The target is the bacterial molybdopterin synthase sulfur carrier subunit: MPELTVLYFAHLRDQRGLDSERIASTAVTARDLYRELTQRHGLTLPERTVIVAVNESMVNWDAPLADGDTVVFLPPVSGG

The starting design is a 70-residue minibinder: QEIPLILSRKDAIRFIKMILASQARKRKDNGTVTITFDKGFDPGGILRDLYKIEIRDADGDTTIFRVFID

A model of the two together, with the target as the first chain:
């Protein structure tokens, strides 16, 4: 089973209660992973408001995940 | 592409460290990271300290993070 490192920033860090974690997951895409984490830990931000990066590169939500990847969720704060 | 972020000082430091660690691991002669400090209005119109992080990869593609300090 693939192992991933997940980094949480800003509001997502506050909701999760952790800066980072290593998890075992069969998620195929960044979107699958985010949905899994929202269900498991009660994250409330919709994916359209969150920026995802894999291995320090910005990716779209359909980006495939591989064993050993570092996935970062950055909720941008919109003006107004 | 340019991406605005509003982060606490702690989170901004974490973000910058992550970017620099990634650059060190890749060790490509053609990739660069440029960080400048400035002041600017965030998307909500609040004047904040600003780190502009420009990441240029080996293919010439550029990503700019505008990190406003909360």

The site on the target combines nonpolar side chains, including F9, M58, L74 and V77, with the charged R13, D19 and E56. All structures and binding effects here are computed rather than measured. Each mutant is compared with its parent, the best design so far.

What happens when R14A trims an arginine in the binder's first helix?

Prediction: Affinity is expected to fall. In the parent, R14 hydrogen-bonds to the backbone of target Y8 and D19 and lies against F9 and D19. Alanine cannot supply those bonds, and the mutant has no reliable modelled placement.

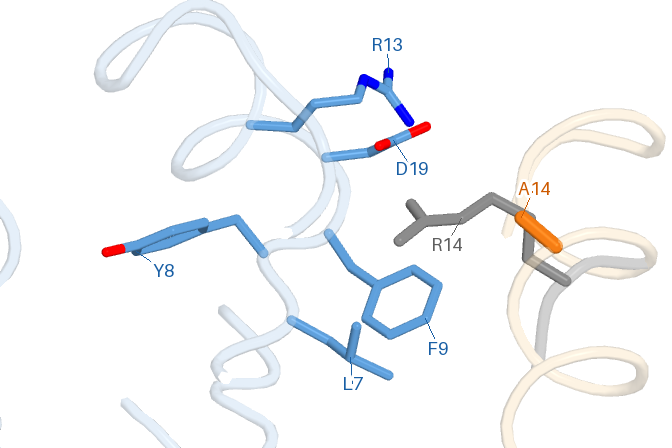
R14A, with the old side chain gray, the new one orange, and target Y8, F9, R13 and D19 blue. Here and below, any dashes link polar atoms that lie close in one sampled model; the text follows the consensus of the predictions, so the two can differ.

How does F65A, in the binder's fourth strand, fare?

Prediction: The modelled interface deteriorates. The parent's ring rests on target M58, a favorable pairing of aromatic and sulfur-containing side chains. Losing it may explain why the mutant's position is uncertain.

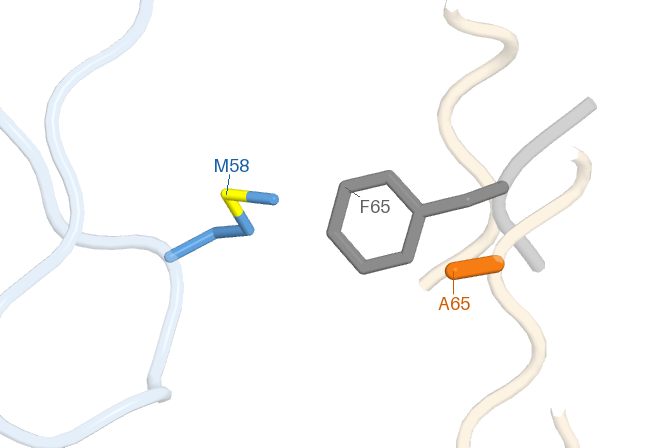
F65A beside target M58.

What does I6P do in the binder's first strand?

Prediction: It is predicted to destabilize the complex. I6 contacts target V77, whereas the mutant finds no dependable pose. Proline restricts the backbone and lacks an amide hydrogen, so it may distort the strand.

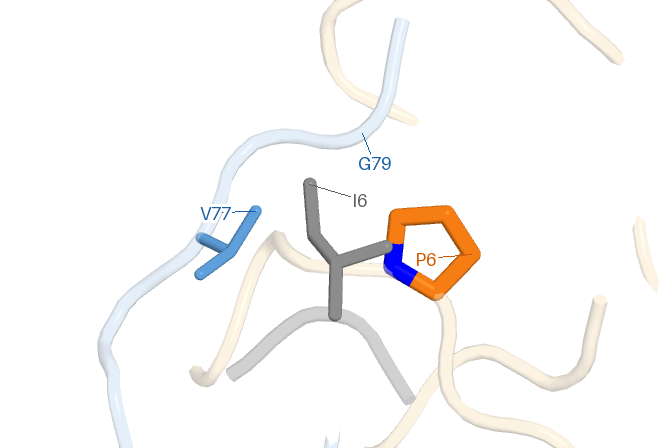
I6P with target V77 and G79.

What if D11W puts a large ring on the first helix?

Prediction: Computed affinity is lower, with no clear binding arrangement. Binder D11 touches target F9, hydrogen-bonds to the A10 backbone and forms a salt bridge with R13. Tryptophan removes the charge and may crowd this spot.

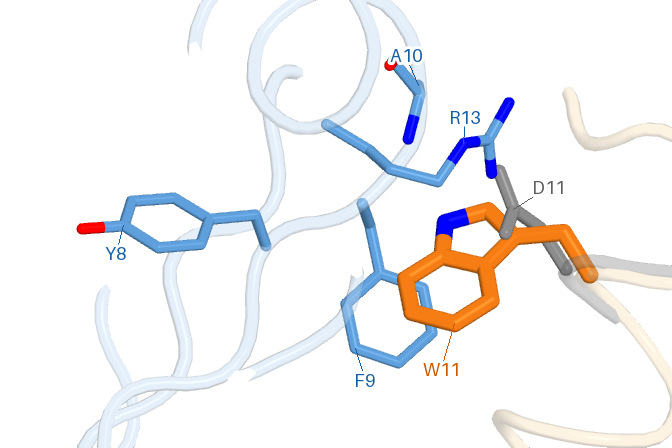
D11W laid onto the parent's pose, near target F9, A10 and R13.

How does histidine compare with arginine in R14H?

Prediction: It is expected to reduce affinity, and the pose is unresolved. Histidine can donate hydrogen bonds, but is probably too short to reach the target backbone at Y8 and D19 as arginine does.

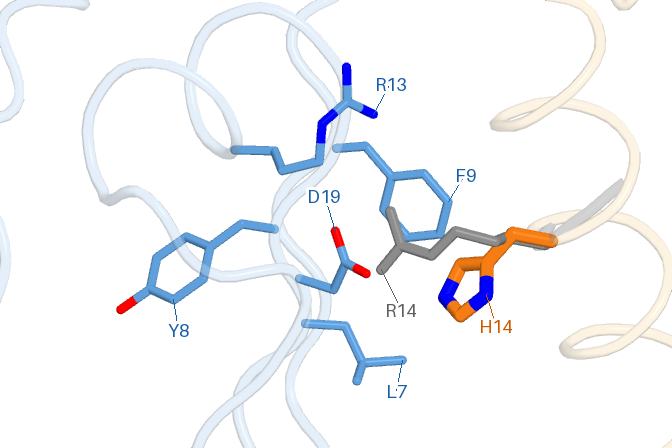
R14H laid onto the parent's pose, near target Y8, F9 and D19.

What follows from P43Y in a binder loop?

Prediction: Modelled affinity is about the same, so the parent stays. P43 has no consistent target contact, and tyrosine only grazes target G80, apparently adding little.

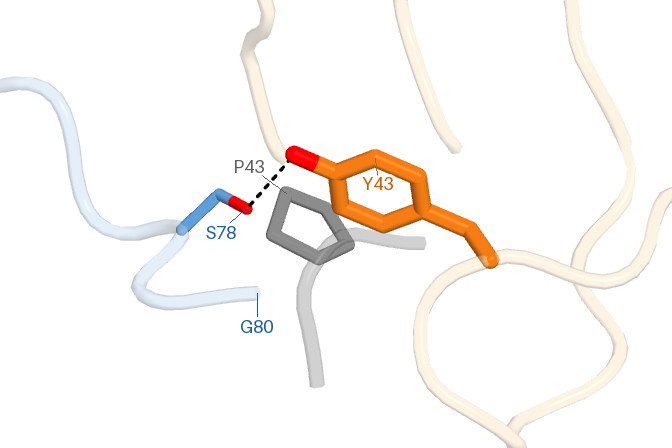
P43Y near target S78 and G80, with the parent laid onto the mutant's pose.

What about a small side chain on the helix, with D11A?

Prediction: This is predicted to weaken binding, and no trustworthy pose emerges. Alanine is unlikely to crowd anything, which points to the loss of aspartate's bonds to target A10 and R13 as the cost.

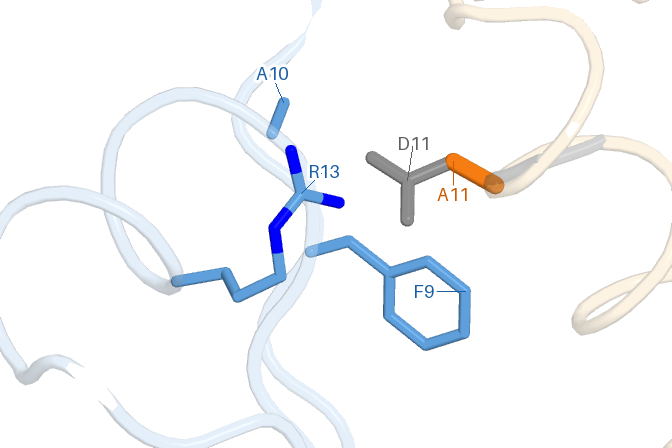
D11A laid onto the parent's pose, near target F9, A10 and R13.

How does the complex respond to R14Y?

Prediction: The modelled interface deteriorates, leaving the binder's placement in doubt. Tyrosine could in principle lie against target F9, but its single hydroxyl probably cannot reproduce arginine's bonds to the target backbone.

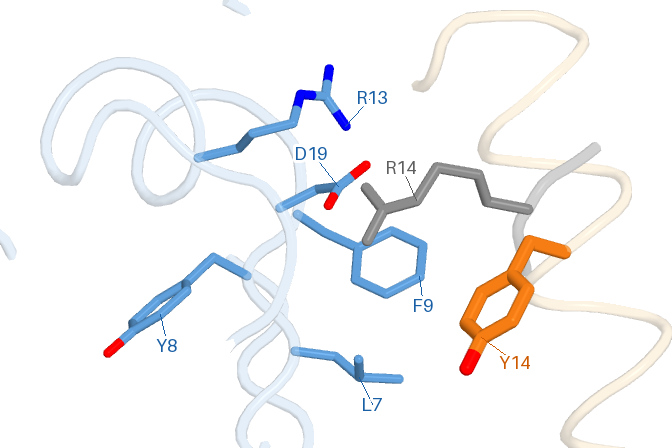
R14Y with target Y8, F9, R13 and D19.

What does a flexible side chain do in D11M?

Prediction: Expected affinity drops, and the mutant cannot be placed reliably. Methionine cannot form a salt bridge with target R13. Large, small and flexible neutral replacements all fare worse, suggesting that the carboxylate itself matters.

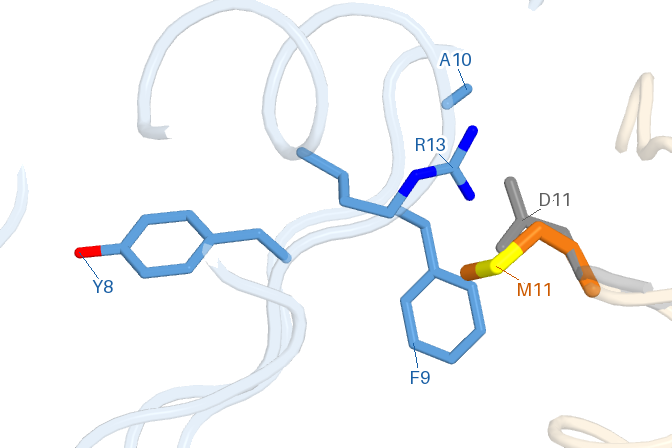
D11M laid onto the parent's pose, near target F9, A10 and R13.

What if L5R brings a charge to the first strand?

Prediction: The replacement is predicted to destabilize the complex. Binder L5 sits against target L74, while the mutant has no convincing pose. Burying a charge on this nonpolar surface is probably costly.

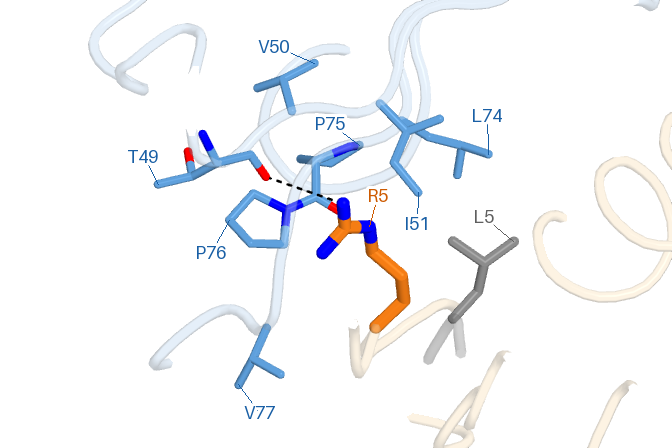
L5R with target I51, L74, P75, P76 and V77.

And L5M, at the same position?

Prediction: Modelled affinity is lower, and the pose is uncertain. Methionine is nonpolar, like the leucine that meets target L74, so hydrophobicity alone seems insufficient. Shape may matter, though the contacts do not settle this.

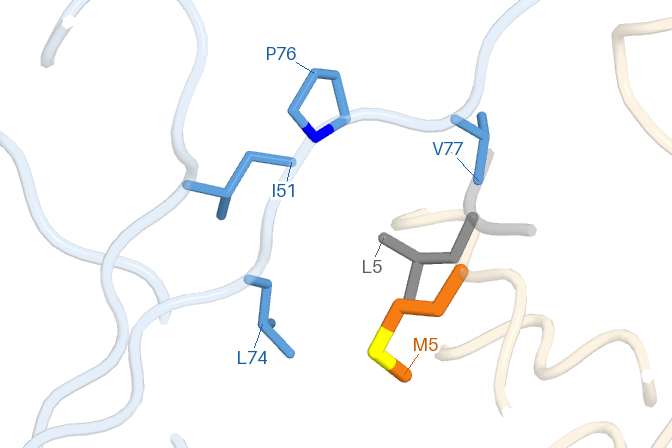
L5M with target I51, L74, P76 and V77.

What comes of moving a side-chain branch with I6L?

Prediction: Computed affinity is essentially unchanged, and the parent is kept. Leucine preserves the contact with target V77, which binder P43 now also meets. Either aliphatic shape appears to suit this position.

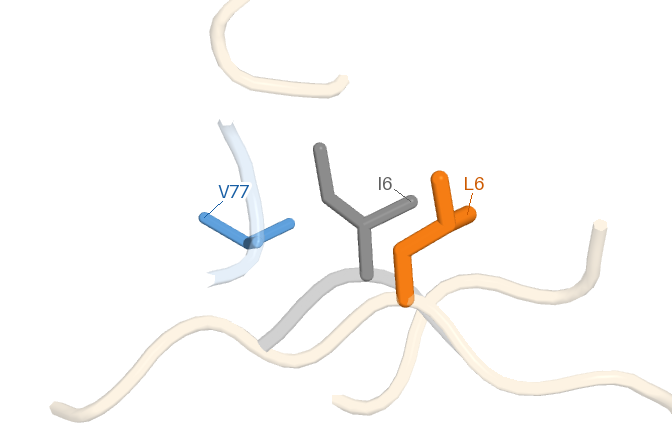
I6L beside target V77.

How does F15V play out in the first helix?

Prediction: Binding is predicted to weaken. The F15 ring spans target F9 and L74. Valine is probably too short to fill that space, and the mutant lacks a well-defined pose.

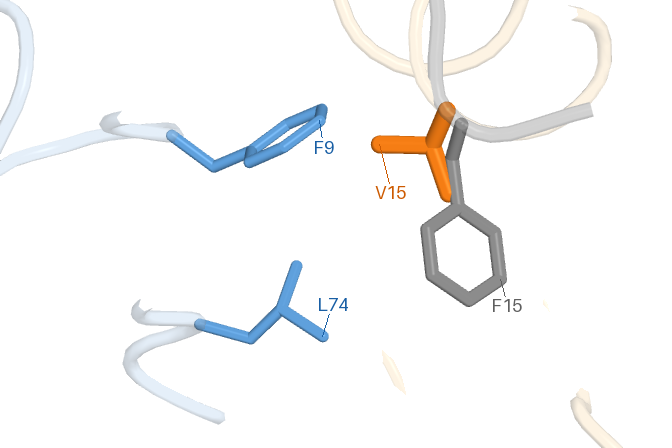
F15V laid onto the parent's pose, near target F9 and L74.

What happens with L7F in the first strand?

Prediction: It is expected to enhance affinity, and this mutant becomes the parent. Leucine only brushes target A10, whereas phenylalanine rests against both F9 and A10, plausibly burying more nonpolar surface. Elsewhere, binder I3 gains contact with target I51, and binder S22 loses its hydrogen bond to target E56.

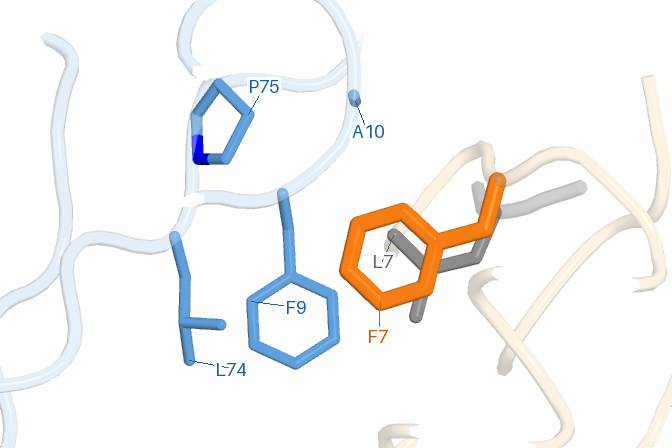
L7F with target F9, A10, L74 and P75.

What does L5I do in this new parent?

Prediction: The modelled interface deteriorates. L5 now makes only glancing contact with target L74, P75 and V77, and isoleucine keeps just those with L74 and V77. Branching nearer the backbone may shorten its reach, although such faint contacts explain little.

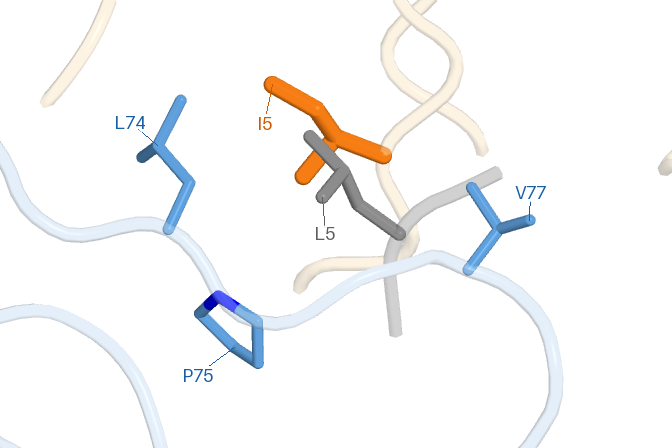
L5I with target L74, P75 and V77.

What if P4N replaces the first strand's proline?

Prediction: It is predicted to stabilize the complex, and is carried forward with L7F. Proline leans on target V77, while asparagine forms a backbone-to-backbone hydrogen bond with it. The benefit may therefore come from freeing the backbone more than from asparagine's side chain. Binder P43 also gains contact with target S78, while binder F65 loses target M58.

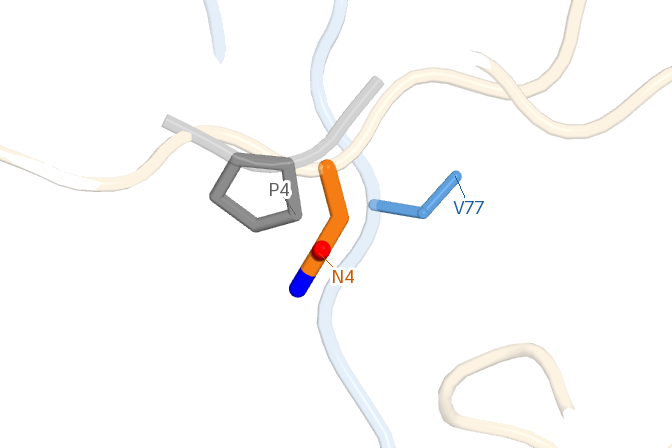
P4N beside target V77.

How does Q1M, at the binder's amino terminus, fare?

Prediction: Computed affinity is lower, so Q1 stays. Methionine settles against target M58, which glutamine only skims. Binder F65 regains M58 too, while binder P43 loses target S78. These contacts do not explain the decline, a reminder that added contact need not help.

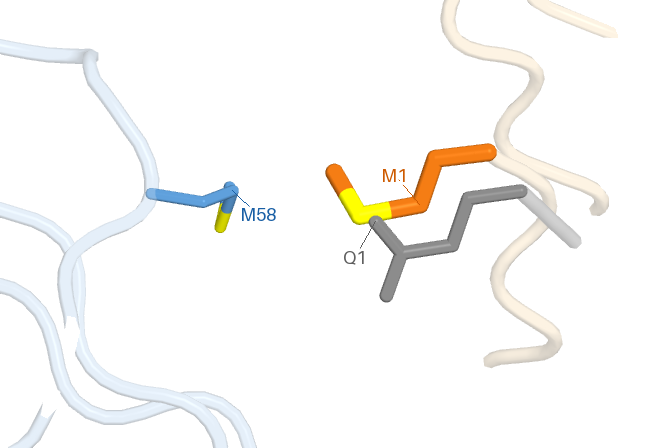
Q1M beside target M58.

What does an aromatic ring do in L5F?

Prediction: It is predicted to strengthen binding, and is kept. In this parent L5 rests on target P76, whereas phenylalanine covers L74, P75 and P76. A flat ring suits proline surfaces, which may be what arginine, methionine and isoleucine lack in earlier parents. Binder F15 gains target M58 as binder I3 loses it, and target E56 gains a contact from binder M18 and a hydrogen bond to its backbone from binder S22.

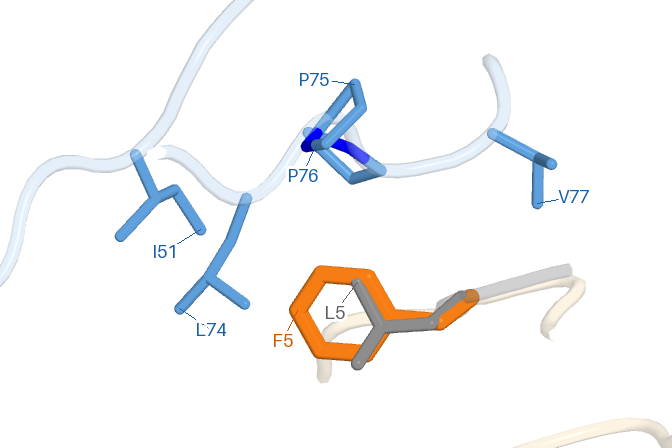
L5F with target I51, L74, P75, P76 and V77.

The best design overall is P4N/L5F/L7F, with a confidently modelled interface and far higher predicted affinity than the start: QEINFIFSRKDAIRFIKMILASQARKRKDNGTVTITFDKGFDPGGILRDLYKIEIRDADGDTTIFRVFID

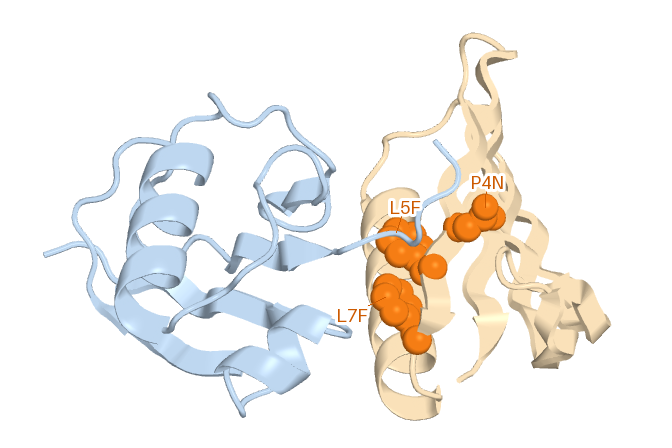
The final complex, with the target pale blue, the binder pale orange and the P4N/L5F/L7F side chains as orange spheres.

Against this target, the predictions favor a first strand with phenylalanine at position 5, over target L74 to P76, and at position 7, against target F9 and A10. Target V77 is best served by a backbone hydrogen bond from position 4 and by isoleucine or leucine at position 6.

On the binder's helix, they favor D11 for target R13 and the A10 backbone, and R14 for the backbone of target Y8 and D19, despite the like charge of R13 nearby. Binder F15 and F65 supply rings that both meet target M58 in the final model. Binder K10 and R25 form salt bridges with target D19 and E56 respectively, though no mutant tests them.

The replacements to avoid, by these predictions, are those that neutralize D11, exchange R14, shrink F15 or F65, or put proline at position 6, methionine at position 1, or arginine, methionine or isoleucine at position 5.